The target is the bacterial tRNA threonylcarbamoyladenosine biosynthesis protein TsaE.

Target sequence: MEIKIQSLEQIHEAAREFISAMGDNTVFALYGKMGAGKTTFVKALCEELGVSDVITSPTFAIVNEYRSDEGGELIYHFDFYRIKKLSEVYDMGYEDYFYSGALCFIEWPELVEELLPGDAVKVTIEELEDGTRKIVIND

Starting minibinder sequence: RRRARRRMNAEEEEQAAVLRREAERELGAVVESISLYGLVYNVRAVLESGRRVRVFIPADTAELLAEESRRQ

Modelled complex:
């Protein structure tokens, strides 16, 4: 499945389309270059899922835990950019998140590729030459 | 499998203090606690809205932040 929008200003439209396409999947691995809009997209996803005070991750954090106002569902936003070794991911107890049944949006999943669930959905976000964003869901 | 919470030594307490300042600055929040599990700090904070959040920071990152703070 492919979602195209003219710019990041329309990221909430992309988030709404993505949410309608998630099905029963809970773990989403977001691939893309720095600046492609991954964090902006996750923020939009959380907001559209009913999180009222979504914050951007601190520049040094691995995971943020959010709770939706629309029923109290837990949503986890991972950013593995600063991981130096997999032992850090084990120490945080990643299995308690990936296999929890809660929504997991994972930035920089290539740094933890071998730890991703086999049924994790791969999502690619890229900026095209004309400023269009292309979001591809590789289900 | 999550590692058990462990007691912080003096250097780790300094790292936690730096993490508190940085997390409060970046989140606009009040940090309730910082715990250490293996190589990862778990920061629990309360946002202005009253909502609670948890943030995990690698110990290597905390060491770097503390070193940068001492150079300033």
């Amino acid at each position: 499945m492919e979602i195209k929008i003219q710019s990041l200003e329309q990221i909430h439209e992309a988030a709404r389309e993505f949410i309608s396409a998630m099905g029963d999947n809970t773990v989403f691995a977001l691939y893309g270059k720095m600046g492609a809009g991954k964090t902006t997209f996750v923020k939009a996803l959380c907001e559209e899922l009913g999180v009222s005070d979504v914050i951007t991750s601190p520049t040094f954090a691995i995971v943020n835990e959010y709770r939706s106002d629309e029923g109290g569902e837990l949503i986890y936003h991972f950013d593995f950019y600063r991981i130096k070794k997999l032992s850090e991911v084990y120490d945080m107890g990643y299995e308690d998140y990936f296999y929890s049944g809660a929504l997991c949006f994972i930035e920089w999943p290539e740094l933890v590729e071998e730890l991703l669930p086999g049924d994790a959905v791969k999502v690619t976000i890229e900026e095209l030459e004309d400023g269009t964003r292309k979001i591809v869901i590789n289900d | 499998r999550r590692r058990a919470r462990r007691r912080m030594n003096a250097e780790e307490e300094e790292q936690a203090a730096v993490l508190r300042r940085e997390a409060e600055r970046e989140l606009g929040a009040v940090v309730e606690s910082i715990s250490l599990y293996g190589l990862v700090y778990n920061v629990r904070a309360v946002l202005e809205s009253g909502r609670r959040v948890r943030v995990f920071i690698p110990a290597d990152t905390a060491e770097l932040l503390a070193e940068e703070s001492r150079r300033q």

Every structure and binding effect described here is computed rather than measured.

Do p.Arg1Val, p.Arg2Leu, p.Leu47Phe and p.Arg51Glu together weaken the starting design's predicted binding?

Result: Yes, they do, so the start remains the working design. Binder Arg51, in strand 3, forms a salt bridge with target Asp53, which glutamate could repel. This is only a possible cause, since four residues change and the variant cannot be placed reliably on the target.

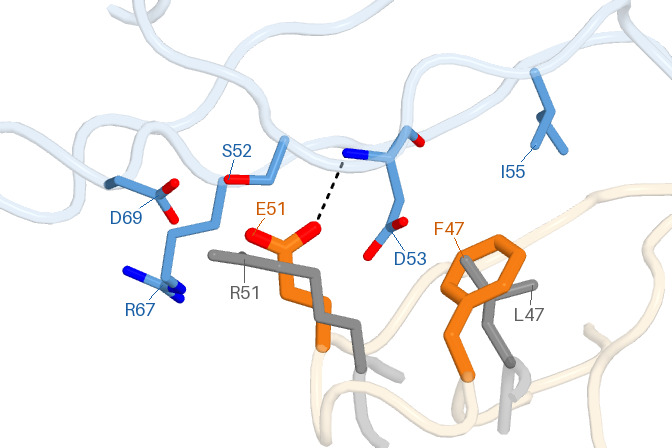
Mutations p.Arg51Glu and p.Leu47Phe (old side chains gray, new orange) with target Asp53, Ile55 and Arg67 (blue). In every panel, a dashed line is a polar contact in that particular model; the text counts only contacts that most of the models share.

If the working design acquires p.Leu27Trp, p.Arg54Asn, p.Phe56Tyr and p.Thr61Ile, which way does predicted binding move?

Result: Probably nowhere, and the variant is dropped. The original residues contact target Pro58, Glu65, Ile62 and Phe60, respectively. The new complex is too uncertain to show what their replacements do.

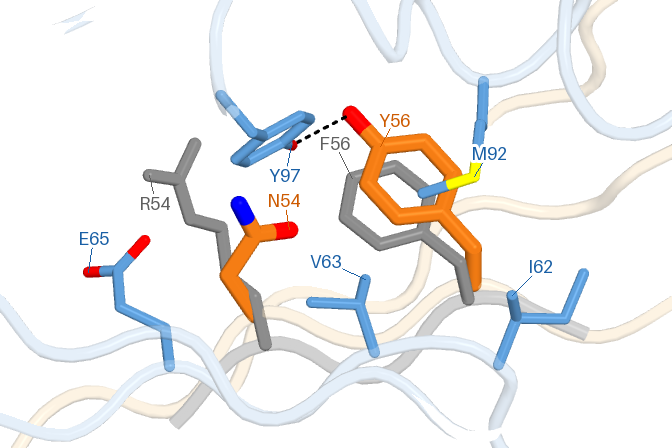
Mutations p.Phe56Tyr and p.Arg54Asn with target Ile62, Glu65 and Tyr97.

Is p.Val53Thr worth synthesizing for tighter binding, judging by the predictions?

Result: Probably not; computed binding looks unchanged, so valine stays. The threonine in binder strand 3 hydrogen-bonds to the backbone of target Glu65, while binder Pro58 loses its packing against target Glu88.

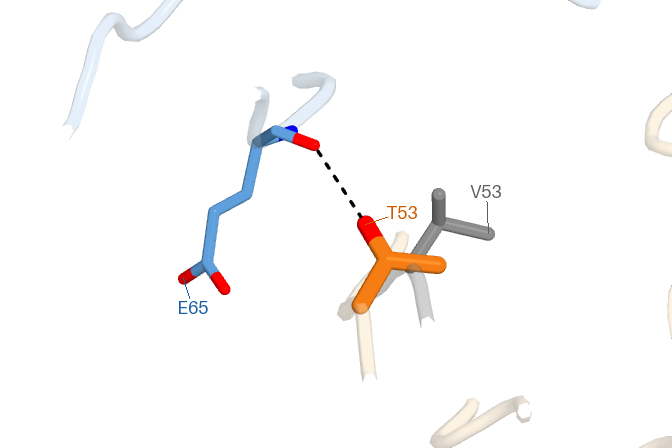
Mutation p.Val53Thr with target Glu65.

Do p.Arg54Leu and p.Thr61Leu weaken modelled binding?

Result: No, it looks unaffected, and neither is kept. Binder position 54 gives up a salt bridge to target Glu65, and position 61 in helix 2 now only grazes target Phe60. Neither original contact appears essential here.

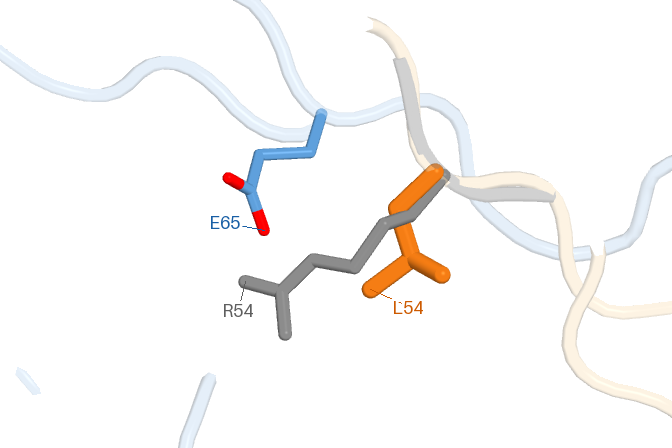
Mutation p.Arg54Leu with target Glu65.

Suppose the working design takes on p.Phe56Val. Where does predicted binding go?

Result: It most likely stays flat, and the working design stands. Binder Phe56, in strand 3, pairs its backbone with target Ile62 and rests against target Ile62, Val63 and Tyr97. The variant's placement is uncertain, leaving valine's contacts unknown.

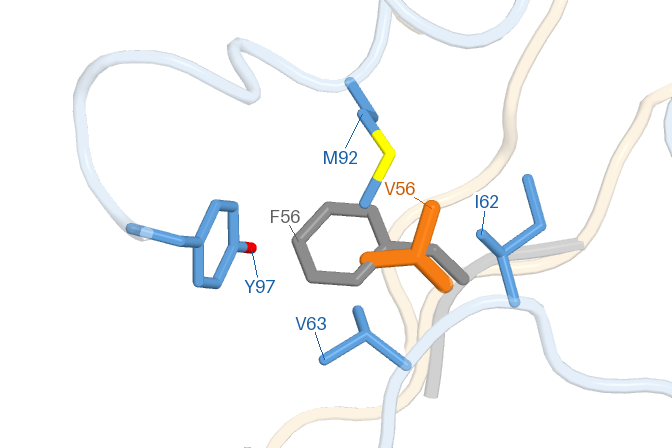
Mutation p.Phe56Val with target Ile62, Val63 and Tyr97.

Do the predictions justify making a variant with p.Val55Ile, p.Phe56Val and p.Pro58Leu?

Result: Yes, expected binding is far stronger, and this becomes the working design. Along binder strand 3, Ile55 retains contact with target Ala61, Val56 adds backbone pairing with target Val63, and Leu58 reaches target Arg82 and Ile83 besides Ile62 and Glu88. Replacing proline may allow a more regular strand and fuller packing. Valine alone showed no gain, so at least one companion mutation seems necessary.

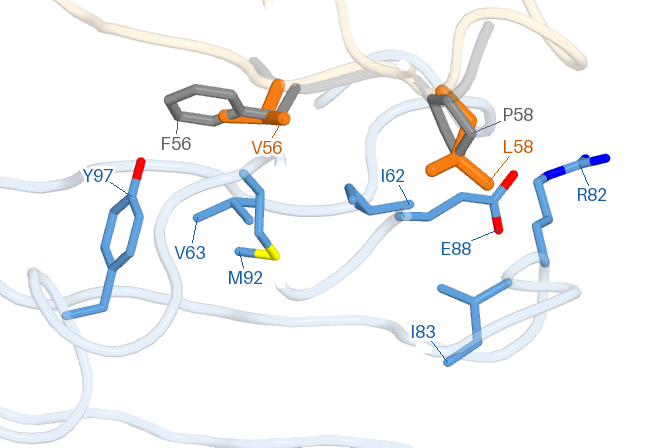
Mutations p.Phe56Val and p.Pro58Leu with target Ile62, Val63, Arg82 and Ile83.

Does p.Ala29Gly weaken computed binding?

Result: No, it strengthens it and is carried forward. Neither residue makes a lasting target contact from this binder loop, but binder Ile55 gains packing against target Pro58 and Asn64. Glycine's flexibility may help indirectly, although contacts with target Asp53 and Phe60 are lost elsewhere.

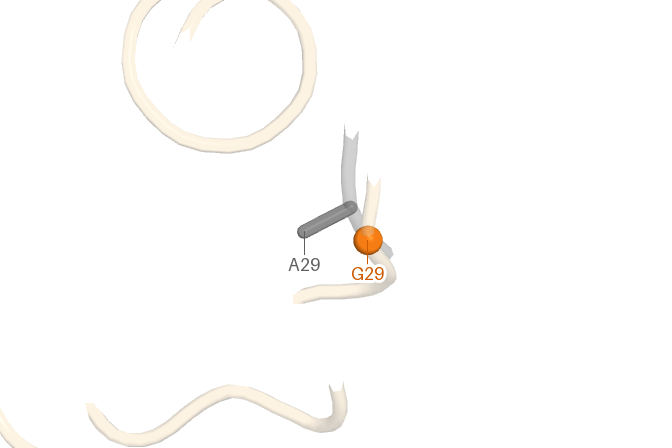
Mutation p.Ala29Gly, with no target residue close enough to draw.

Which way would p.Val56Tyr move predicted binding?

Result: Sharply downward, so valine stays. Binder Tyr56 keeps the backbone pairing, reaches target Met92 and hydrogen-bonds to target Tyr97. However, binder Arg2, Leu39 and Arg54 lose packing elsewhere, suggesting that the ring displaces other parts of the interface.

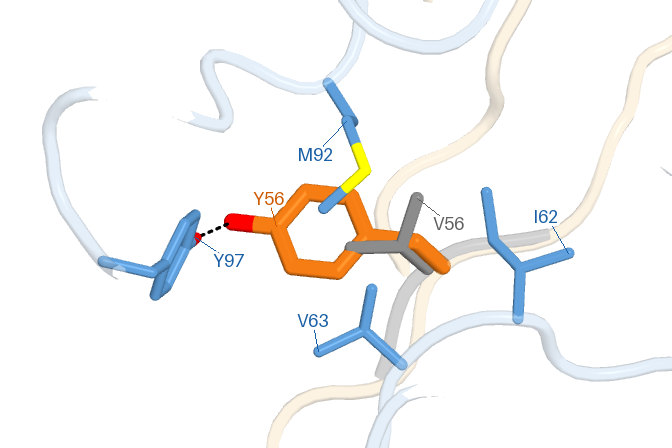
Mutation p.Val56Tyr with target Met92 and Tyr97.

Is p.Val40His a promising variant to synthesize?

Result: No, it is predicted to bind worse and is dropped. Binder Val40, in strand 2, lies against target Asp91 and Met92. Histidine adds a hydrogen bond to that aspartate, but binder Arg2 loses its hold on the same patch, perhaps through crowding.

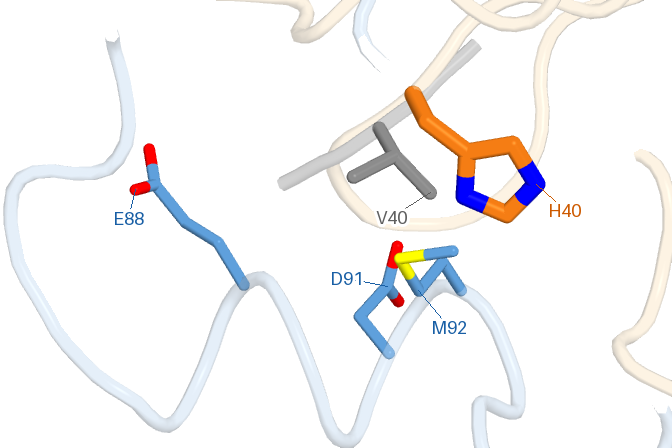
Mutation p.Val40His with target Asp91 and Met92.

Does p.Val56Phe weaken modelled binding?

Result: Yes, greatly, and valine stays. Like tyrosine, phenylalanine reaches target Met92 and Tyr97, while binder Leu39 and Arg54 lose packing with target Ser87 and Tyr97, respectively. Bulk, rather than tyrosine's hydroxyl, is the likely problem. Context matters, because phenylalanine and valine fared alike in the starting design.

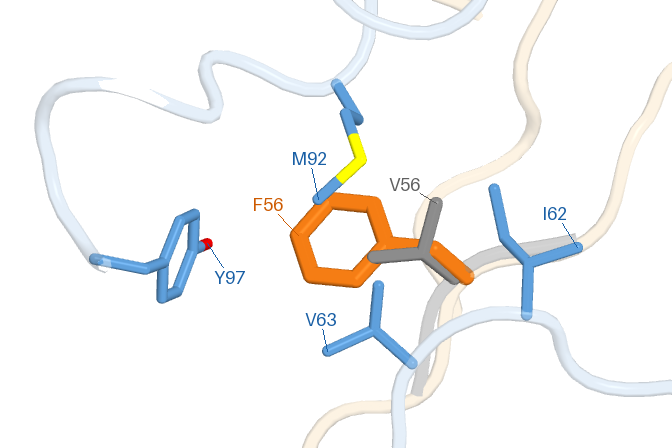
Mutation p.Val56Phe with target Met92 and Tyr97.

If the working design acquires p.Ala23Gly, how does predicted binding respond?

Result: It falls steeply, so alanine stays. Both residues merely brush target Phe60, though binder Arg2 and Ile55 lose some packing elsewhere. Because this position lies in binder helix 1, glycine may destabilize the helix and loosen the interface it supports.

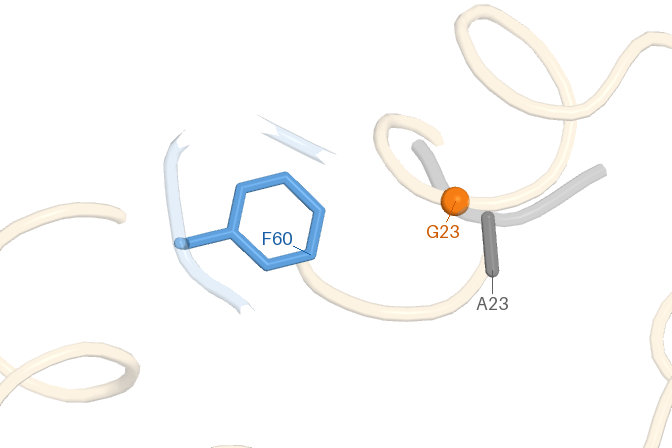
Mutation p.Ala23Gly with target Phe60.

Is a variant combining p.Ile57Val and p.Leu64Glu worth making?

Result: Likely yes; computed binding improves, and both are kept. Binder Val57 preserves packing against target Phe60 and Ala61, while Glu64 in binder helix 2 comes just within reach of target Arg82. Charge attraction may help, but the mutations' effects cannot be separated.

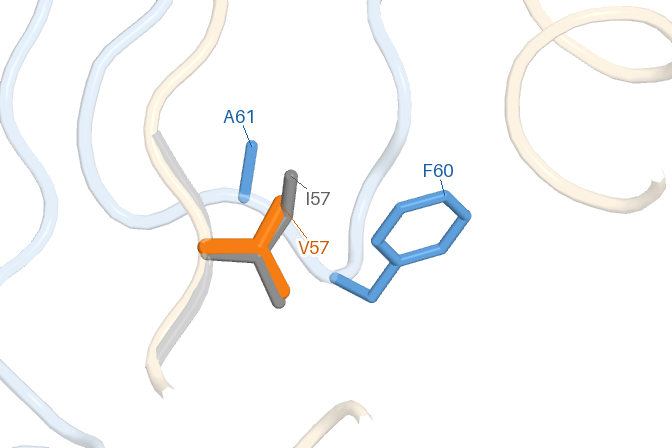
Mutation p.Ile57Val with target Phe60 and Ala61.

Do p.Glu22Phe and p.Arg54Lys weaken predicted binding?

Result: No, it looks unaffected, and neither is adopted. Binder position 22 meets target Phe60 with either side chain. Binder Lys54 keeps backbone pairing with target Glu65, loses the salt bridge, and switches a hydrogen bond from target Tyr76 to Tyr97.

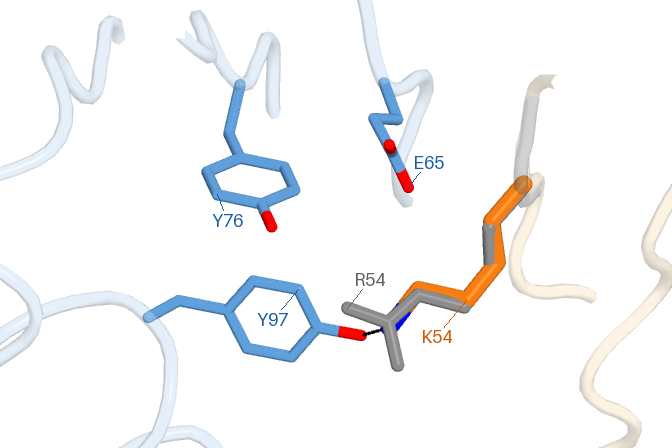
Mutation p.Arg54Lys with target Glu65, Tyr76 and Tyr97.

With p.Arg3Tyr and p.Leu19Ile added, which way does modelled binding move?

Result: Downward, most likely, so both are dropped. Binder loop position 3 loses its salt bridge to target Asp91, and position 19 in helix 1 no longer rests on target Phe60. Either loss could be responsible.

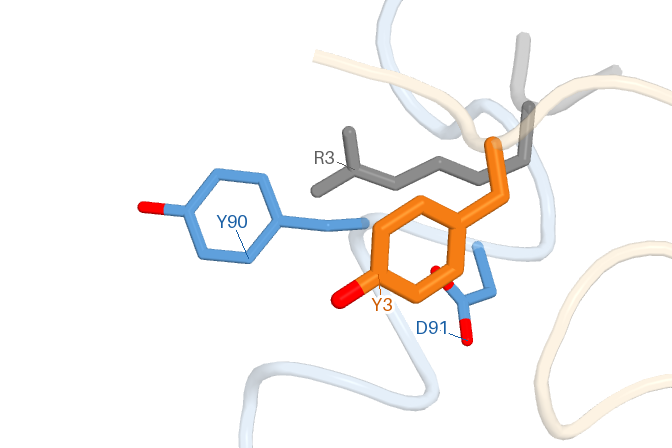
Mutation p.Arg3Tyr with target Tyr90 and Asp91.

Would p.Ser49Asn be worth synthesizing?

Result: Probably not; expected binding is unchanged, and serine stays. Neither side chain consistently engages the target from this binder loop.

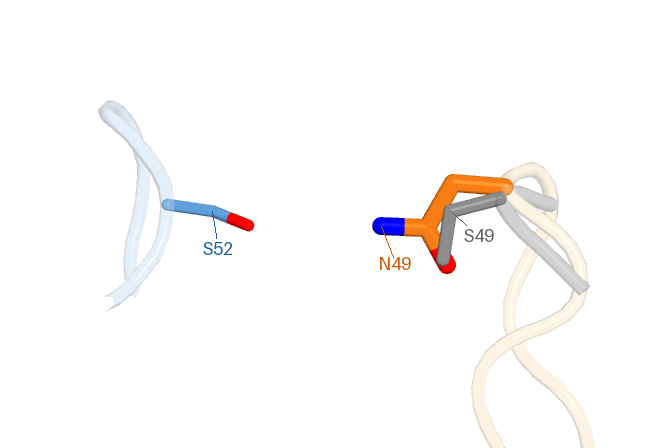
Mutation p.Ser49Asn with target Ser52.

Do p.Val53Tyr, p.Arg54Val and p.Leu65Met weaken computed binding?

Result: Yes, and the working design stands. Binder Tyr53 gains packing with target Ile55 and Tyr66, and binder Met65 still meets target Phe60. Binder Val54 loses the salt bridge to target Glu65 and contacts with target Tyr76 and Tyr97, while binder Asp60 loses its bridge to target Lys84. Other variants tolerate replacing Arg54, so its salt bridge alone is an unlikely explanation.

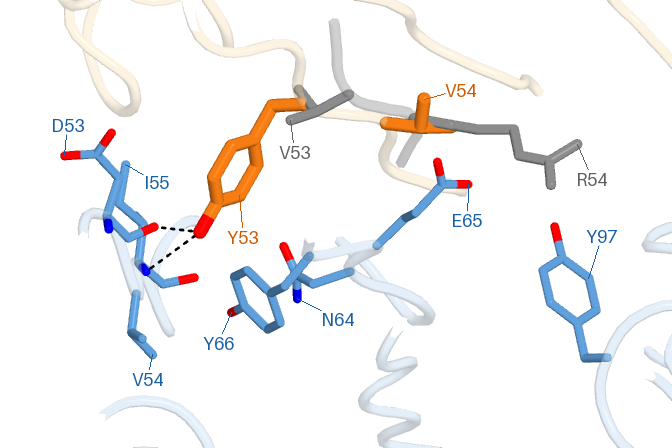
Mutations p.Arg54Val and p.Val53Tyr with target Ile55, Glu65 and Tyr66.

Suppose p.Leu27Phe and p.Ile55Ala enter the working design. Where does predicted binding go?

Result: Probably nowhere, and neither is kept. Binder Phe27, in helix 1, stays against target Pro58 and adds a backbone hydrogen bond to target Thr56. The small binder Ala55 gives up packing with target Pro58, Ala61 and Asn64, so gains and losses may cancel.

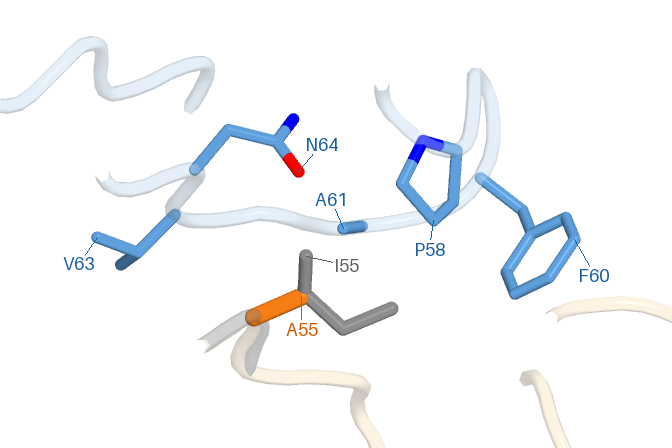
Mutation p.Ile55Ala with target Pro58, Ala61 and Asn64.

Is a variant with p.Met8Phe, p.Tyr37Arg, p.Val53Thr and p.Leu65Phe worth making?

Result: Likely yes; predicted binding improves, and all four are kept. Binder Arg37, in strand 1, settles against the oppositely charged target Asp91, which tyrosine only grazed. Binder Thr53 hydrogen-bonds to the backbone of target Glu65, binder Phe65 maintains packing with target Phe60, and binder Phe8 makes no lasting contact. No single mutation can be credited, and threonine alone was neutral earlier.

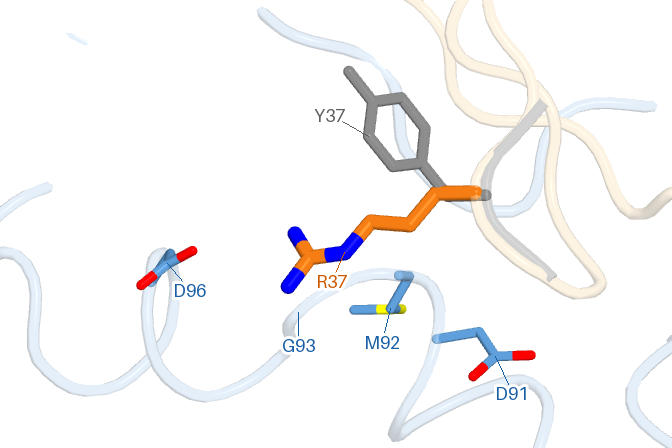
Mutation p.Tyr37Arg with target Asp91 and Asp96.

This variant is the best overall, with a confidently modelled interface and far stronger predicted binding than the start. It carries p.Met8Phe, p.Ala29Gly, p.Tyr37Arg, p.Val53Thr, p.Val55Ile, p.Phe56Val, p.Ile57Val, p.Pro58Leu, p.Leu64Glu and p.Leu65Phe.

Final sequence: RRRARRRFNAEEEEQAAVLRREAERELGGVVESISLRGLVYNVRAVLESGRRTRIVVLADTAEEFAEESRRQ

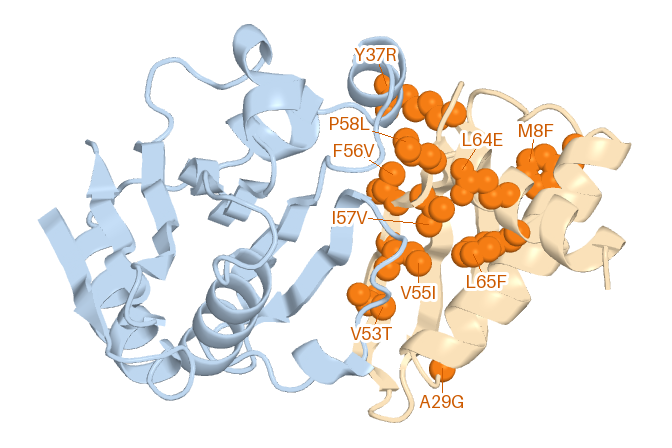
The final complex, with the target pale blue, the binder pale orange and side chains that differ from the start as orange spheres.

The predictions favor a binder strand that pairs its backbone with target Ile62, Val63 and Glu65 and carries aliphatic side chains: isoleucine at 55, valine at 56 and 57, and leucine at 58, reaching target Arg82 and Ile83. Of these, only Val56 has support from single mutations.

Around this strand, binder Glu22, Glu26, Leu27 and Phe65 cover the hydrophobic patch at target Pro58 and Phe60. Binder Arg37, Leu39 and a compact Val40 meet the region around target Asp91, and binder Arg51 offers a positive charge to target Asp53. Glycine is favored at binder loop position 29.

The predictions disfavor aromatic rings at binder position 56 in the remodelled strand, histidine at 40 and glycine at helical position 23. Less certainly, they disfavor removing binder arginines 3 and 51, which pair with target aspartates. An added contact or hydrogen bond appears to be a poor trade when it costs packing across the surrounding interface.